Side-chain replacements in a minibinder for a glucose-6-phosphate 1-dehydrogenase-like protein

The target was a glucose-6-phosphate 1-dehydrogenase-like protein from Palaemonidae.

Target sequence: MGSLTESCAFVIFGASGDLAKRKIYPTLWLLCRDNSIPKDTVFFGYARSDLTKDQVRERCSPFMKVSSEDQDSYEDFWRRNLYLRGSYDKRSDFETLNELINKTVGPGANRLFYLAVLPTVFESVTSNLKGCCMAGEEEGAWTRIVIEKPFGKDSESSDKLSRHVASLFPEEELFRIDHYLGKEMVQNLMLVR

Starting minibinder: NDDDEFFLPLYVMIGLLLKLPAGADIEEAEAMFERILARAEERLAEIRRAEREEEEEEEEEDQ

Structure prediction before any mutation:
Amino acid sequence: MGSLTESCAFVIFGASGDLAKRKIYPTLWLLCRDNSIPKDTVFFGYARSDLTKDQVRERCSPFMKVSSEDQDSYEDFWRRNLYLRGSYDKRSDFETLNELINKTVGPGANRLFYLAVLPTVFESVTSNLKGCCMAGEEEGAWTRIVIEKPFGKDSESSDKLSRHVASLFPEEELFRIDHYLGKEMVQNLMLVR
Amino acid sequence: NDDDEFFLPLYVMIGLLLKLPAGADIEEAEAMFERILARAEERLAEIRRAEREEEEEEEEEDQ
Repeated sequence: MGSLTESCAFVIFGASGDLAKRKIYPTLWLLCRDNSIPKDTVFFGYARSDLTKDQVRERCSPFMKVSSEDQDSYEDFWRRNLYLRGSYDKRSDFETLNELINKTVGPGANRLFYLAVLPTVFESVTSNLKGCCMAGEEEGAWTRIVIEKPFGKDSESSDKLSRHVASLFPEEELFRIDHYLGKEMVQNLMLVR
Repeated sequence: NDDDEFFLPLYVMIGLLLKLPAGADIEEAEAMFERILARAEERLAEIRRAEREEEEEEEEEDQ
């Protein structure tokens, strides 16, 4: 019983960084080209750097590998992108992000927040998301917070951060990416169910 | 790092997270995973074909 079209805001925190330009944007492009995600998905780059969308596109272009046959689809991909400059520690910047999402895809759209940032800012980002950026409660819209699986070397700080994030969001909203593909990945996503 | 340009786990995870409805059960999630994985494998095969074609062109230029 979702919206008439399952609109989604996909927010990339750290959109100006290496993970975003080398992996996330190229992956989103290929997913769009392959029609493997909902067509009404809109992508919101969010980072501290004062960039335009065209500058983000330029930074990504060496990693996108777009054939001449794909050019129209590639232009369509970038038309589905916005970029917002903002801090990670100011609530008002997150309020601006929330307003942009509402204006662009509506308050009833699903929301996915991909945290492509260093762990040093996870606490402020997650606290601000919880405070003002969660999907609207009407019509069953979901919010999904996506983080990289903890690094194996620093288990104490990784555990503390995991507990912080778990204290803010129920498990059905938290998704941890790892390198393993198989039934265990699906089962881990469905763990609380 | 041994990061390929196409990162299969990221493609599959994001694809699944965007298509999975709220409240989906494990069977729905597994079926969706299989479909997305099949599409991801098609993309990987496409990339590998393109790389072979580039290698063949470079060998011709050396002739």

All structures and binding effects described here were computed rather than measured.

In round 1, with the starting design as the template, a binder carrying L20->R and R39->A was predicted to underperform by a wide margin. The binder's loop residue L20 had made a backbone hydrogen bond to target R144. The arginine bonded to the backbone of target L189 instead and brought its positive charge near R144, a likely source of repulsion. In the second helix, A39 lost the hydrogen bond that R39 had made to the backbone of target D34.

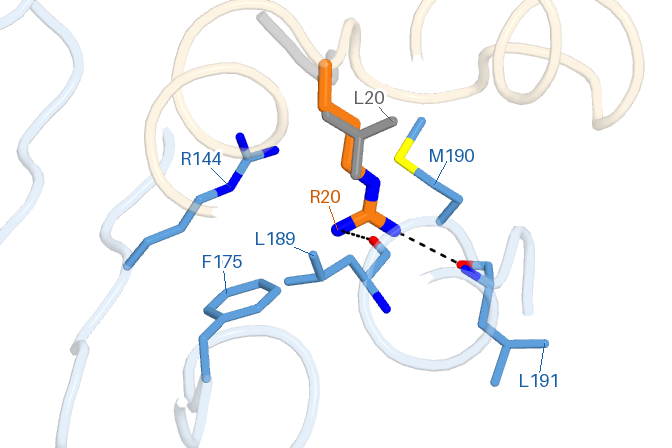
L20->R near target R144, L189 and M190, with the old side chain gray, the new one orange and target residues blue. Here and below, any dashes link polar atoms that lie close in one sampled model; only those that persist from model to model count as bonds in the text.

In round 2, the model indicated that L17->I with A24->Q likely diminished binding. In the first helix, I17 kept the leucine's backbone bond to target R144 and its contacts with V146 and F175, and added L112. Loop position 24 only grazed the target before and after. Binder K19 lost touch with target I37, but the contacts did not clearly explain the decline.

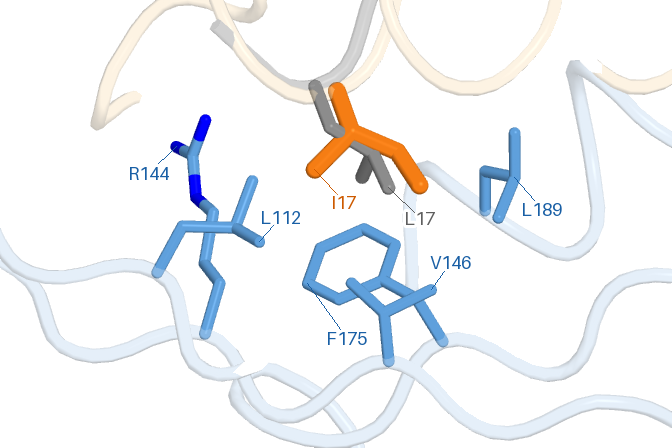
L17->I among target L112, R144, V146 and F175.

In round 3, the F6->L and L16->R variant was predicted to bind far less tightly than the template, and it could not be placed reliably. Binder F6 had held no steady contact, whereas L16 had rested against target L189. A charge beside that nonpolar side chain was a plausible cause, although it was not tested alone.

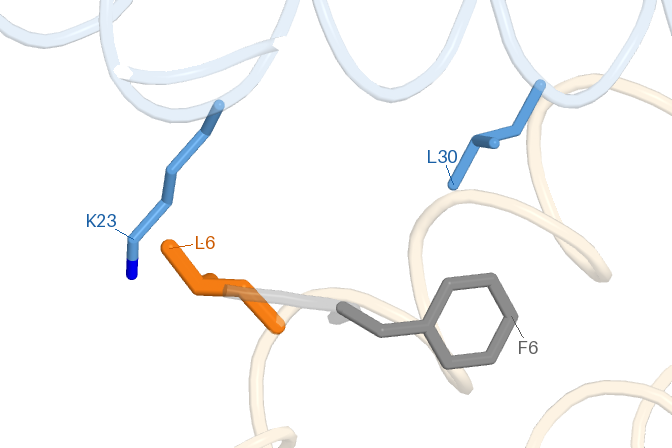
F6->L near target K23 and L30, with the variant laid onto the earlier design's pose.

In round 4, L18->G, K19->N, F33->L and E46->Q together appeared to compromise predicted binding severely. Binder L18 had nestled among target F10, I37 and L112, and glycine left that hydrophobic site empty. N19 traded contact with target I37 for a hydrogen bond to the S36 backbone. In the second helix, L33 met target L189 in place of the phenylalanine's G182, M185 and V186, while position 46 remained peripheral. Lost nonpolar surface probably accounted for much of the drop.

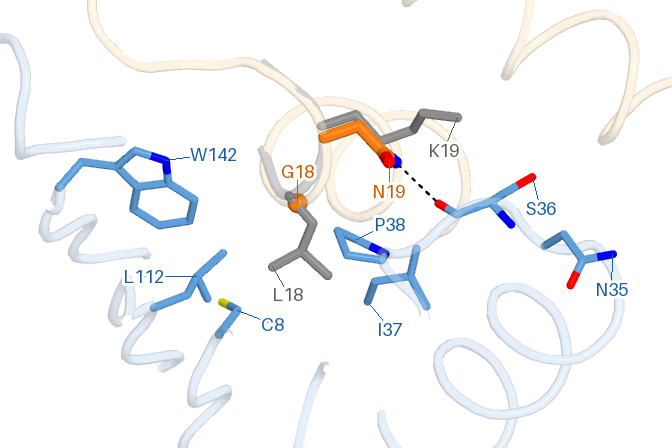
L18->G and K19->N near target S36, I37, P38 and L112.

In round 5, the combination of V12->W, L16->M, L20->Q and R43->W was predicted to weaken binding greatly, and no dependable pose emerged. Binder V12 had fitted against target L181 and M185, where tryptophan may have been too large. Also replaced were the side chains beside target L189 (binder L16), R144 (L20) and D34 (R43), so the cause could not be assigned.

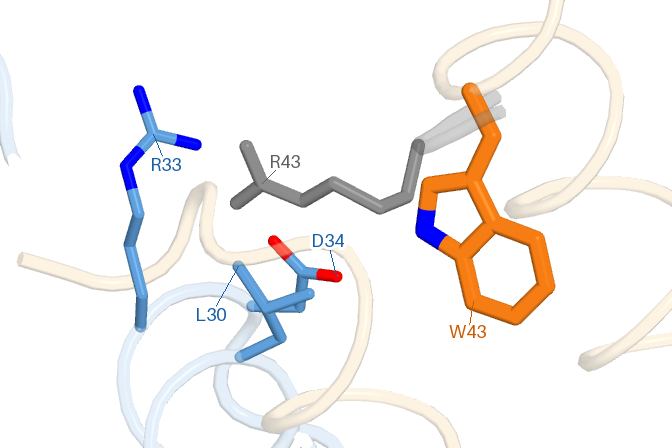
R43->W near target L30, R33 and D34, with the variant laid onto the earlier design's pose.

In round 6, modelled binding after F7->R and L20->V was worse than that of the template. Binder F7 had lacked a steady partner, whereas R7 hydrogen-bonded to the backbone of target R22 and F63 and touched P26. V20 kept the backbone bond to target R144 and added L189. Apart from binder I26 leaving target Q187, the contacts offered little explanation.

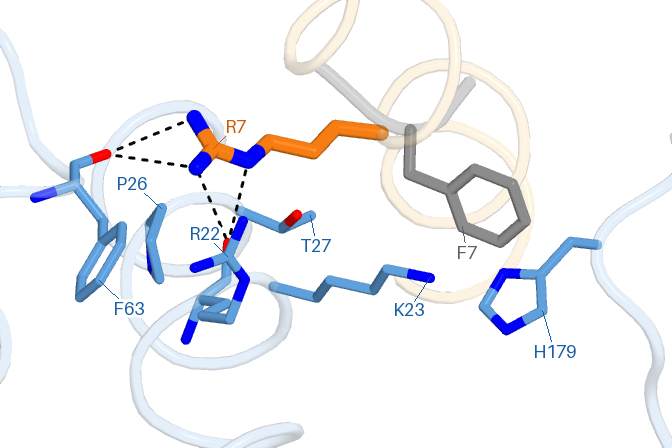
F7->R near target R22, P26 and F63.

In round 7, a binder with V12->I, A22->R, D25->E and R43->E was expected to track the template closely. I12 kept target M185 but lost L181. In the loop, R22 went beyond the alanine's glancing contacts, forming a salt bridge with target E137 and hydrogen bonds to the backbone of G140 and A141, while E25 had no steady partner. Binder R43 had been attracted to target D34 and close to the like-charged R33, and E43 reversed that arrangement. The new polar bonds brought no net predicted gain.

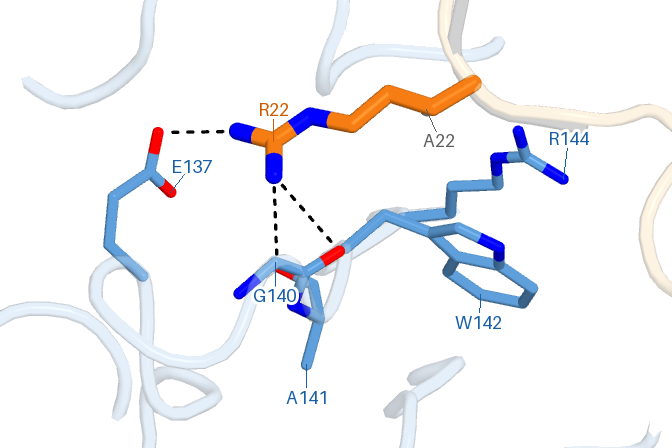
A22->R near target E137, G140, A141 and W142.

In round 8, according to the model, L10->R with L18->P likely reduced binding sharply, leaving the binder's position unresolved. Binder L10 had lain against target K23, I24, T27 and Y114, and L18 against F10, I37 and L112. Proline cannot donate a backbone hydrogen bond and may have distorted the end of the first helix, though the arginine could also have contributed.

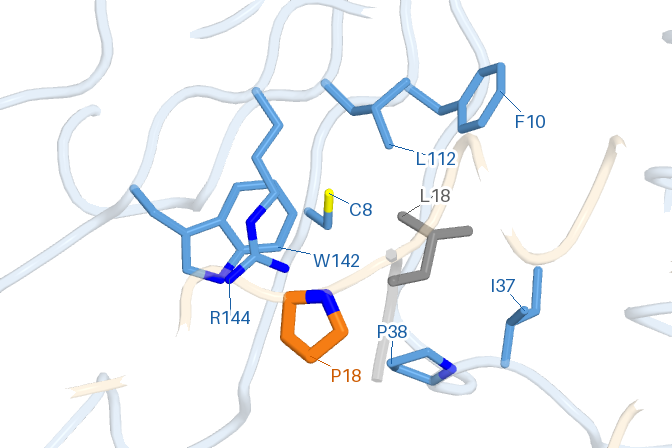
L18->P near target F10, I37 and L112, with the variant laid onto the earlier design's pose.

In round 9, the L10->K and R43->L variant was computed to bind about as tightly as the template. K10 stayed against target K23 and I24, gave up T27 and Y114, and formed a salt bridge with E148. That pairing may have offset the cost of placing a charge there. L43 retained target L30 while shedding both the salt bridge to D34 and the like-charge approach to R33.

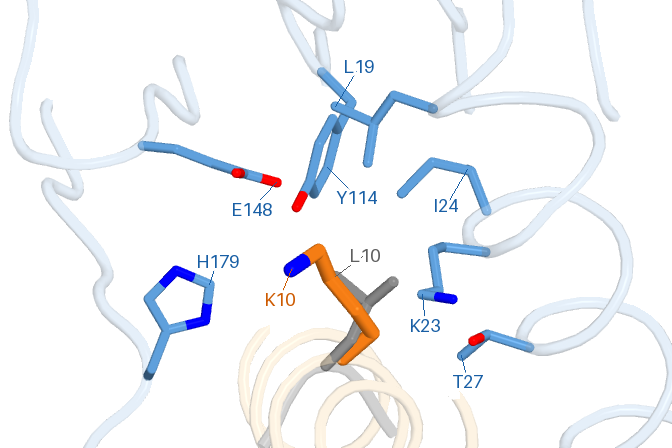
L10->K near target K23, I24, Y114 and E148.

In round 10, V12->A, L18->F, I26->V and A29->M appeared to compromise modelled binding. F18 kept the leucine's partners and also reached target C8, P38 and T41. However, A12 lost target L181 and M185, and in the second helix V26 lost V186 and Q187. M29 touched target M190, as alanine had. A larger side chain at 18 thus did not outweigh the other changes, among which the shortened residue 12 was a plausible liability.

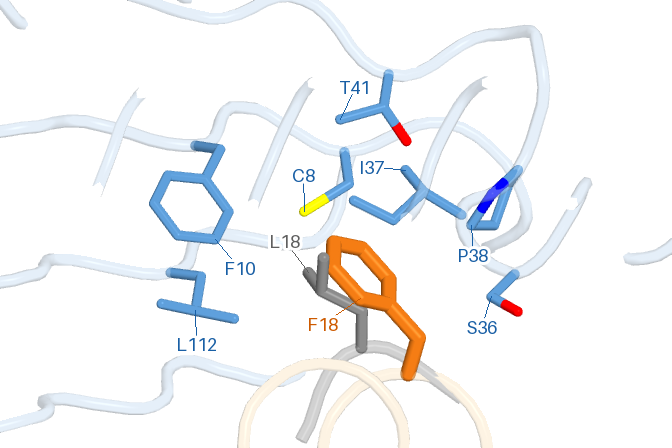
L18->F among target C8, F10, I37, P38, T41 and L112.

In round 11, the set E5->Q, L10->H, M13->F and I14->A was predicted to weaken binding. Position 5 had no steady contact in either form. H10 hydrogen-bonded to target Y114 and E148 but left K23, and F13 kept target I177 and M185 but left L189. Binder I14 had sat among target F10, L28, L31 and Y114, a site that alanine scarcely reached, and the resulting gap was a likely contributor.

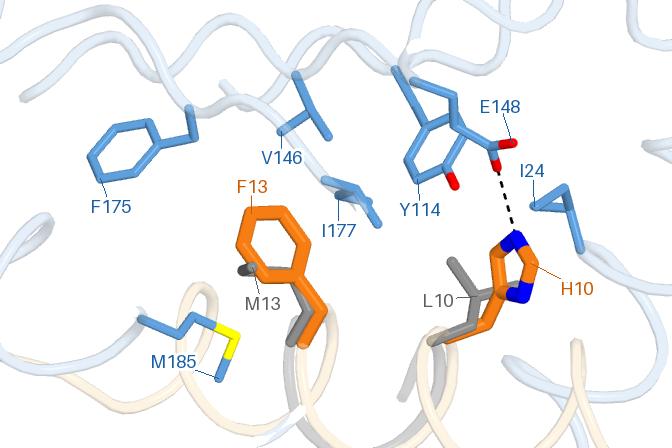
L10->H and M13->F near target Y114, E148, I177 and M185.

In round 12, predicted binding after L17->E, L20->D, F33->W and E46->D was much worse than the template's, and the model settled on no convincing arrangement. Binder L17 and L20 had bonded to target R144 through the backbone, so a positive neighbor did not necessarily call for acidic side chains. L17 had also faced nonpolar target V146 and F175, poor company for a carboxylate. Tryptophan may have crowded the site of binder F33 on target G182, M185 and V186, whereas E46 had been marginal.

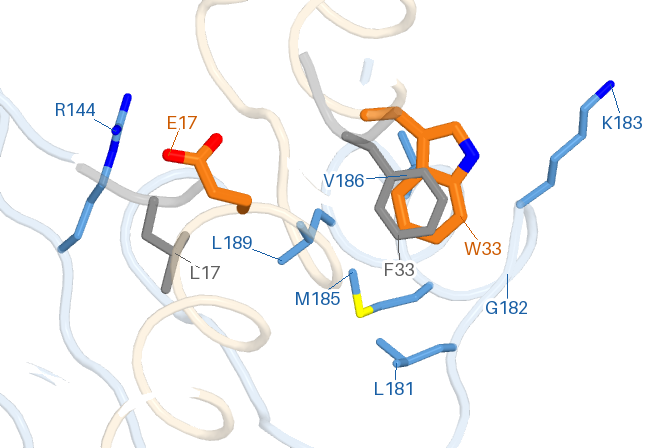
L17->E and F33->W near target R144, G182, M185 and V186, with the variant laid onto the earlier design's pose.

In round 13, a binder with A29->V and R39->K was predicted to outbind the template, and it became the new template. V29 offered target M190 more nonpolar surface than alanine had. K39 preserved the hydrogen bond to the backbone of target D34, though not the arginine's broader contact. Elsewhere, binder P9 and L10 gained target I177, and F6 gained H179, while I14, I26 and E30 lost contacts. A small shift in seating may have helped, but neither replacement could be credited alone.

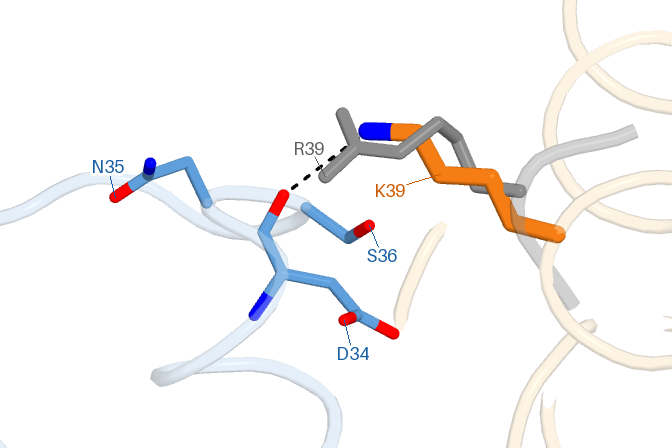
R39->K beside target D34, N35 and S36.

In round 14, the model suggested that D3->A with L37->I likely diminished binding. Binder D3, at the start of the first helix, had formed a salt bridge with target K23, which alanine could not make. Position 37 only brushed target L181 in both forms, so the lost charge pair was the likelier cause.

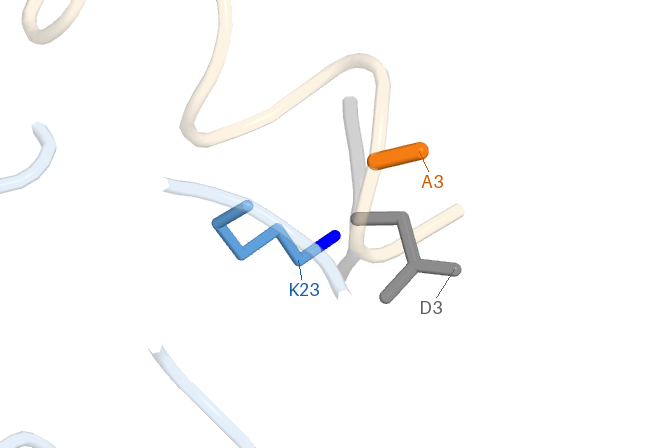
D3->A beside target K23.

In round 15, the variant with E5->Q, P9->T, L20->M and I26->E was predicted to bind more tightly than the template and replaced it. Q5 left target H179, and T9 kept only H179 from the proline's contacts with I177, D178, H179 and L181. E26 largely withdrew from target M190. M20 retained the backbone bond to target R144 and added F175, while binder M13 gained target V146, E30 regained V186 and F33 gained L181. The flexible methionine and the removal of a helical proline may have improved the fit, but their effects were not separated.

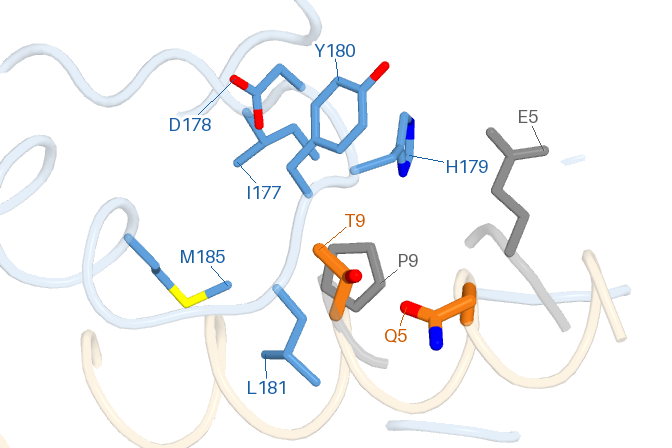
P9->T and E5->Q near target I177, D178, H179 and L181.

In round 16, A22->P with R43->A appeared to be neutral for predicted binding, and neither was kept. P22 settled against target W142, which alanine had only skimmed. A43 gave up target L30 and the salt bridge to D34 but also removed the like charge near R33, and binder E46 formed a salt bridge with that arginine. These changes may have balanced out.

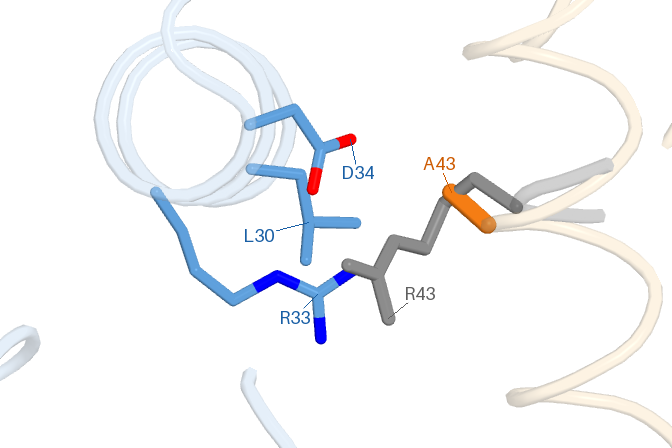
R43->A near target L30, R33 and D34.

The best design came from round 15 and carried E5->Q, P9->T, L20->M, I26->E, A29->V and R39->K. Its interface was modelled with confidence, and its predicted binding was far better than that of the starting design.

Final minibinder: NDDDQFFLTLYVMIGLLLKMPAGADEEEVEAMFERILAKAEERLAEIRRAEREEEEEEEEEDQ

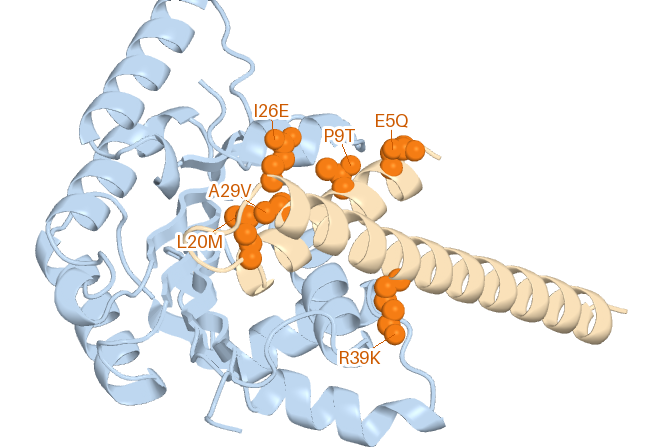
The final complex, with the target pale blue, the binder pale orange and side chains differing from the start as orange spheres.

Overall, the predictions favored a largely hydrophobic face on the binder's first helix. I14 and L18 covered the target patch around F10, L31, I37 and L112, while M13 and L17 lay over V146, I177 and F175. Medium-sized nonpolar residues at binder 12 and 16 met target L181, M185 and L189, supported by V29 and F33 from the second helix along V186 and M190. Binder position 20 fared best as methionine, next to target F175 and with a backbone bond to R144.

At the edges, the favored designs kept binder D3 paired with target K23 and Y11 hydrogen-bonded to target D34 and S36, although Y11 was never varied. Binder position 10 accepted leucine or a lysine paired with target E148, and variants with glutamate, leucine or alanine at 43 held level. Extra polar bonds from binder 7 or 22 brought no evident benefit. Subject to the caveat that replacements were always tested in groups, the predictions argued against charges at binder 16, 17 and 20, very small residues at 12, 14 and 18, proline at 18, and tryptophan at 12 or 33.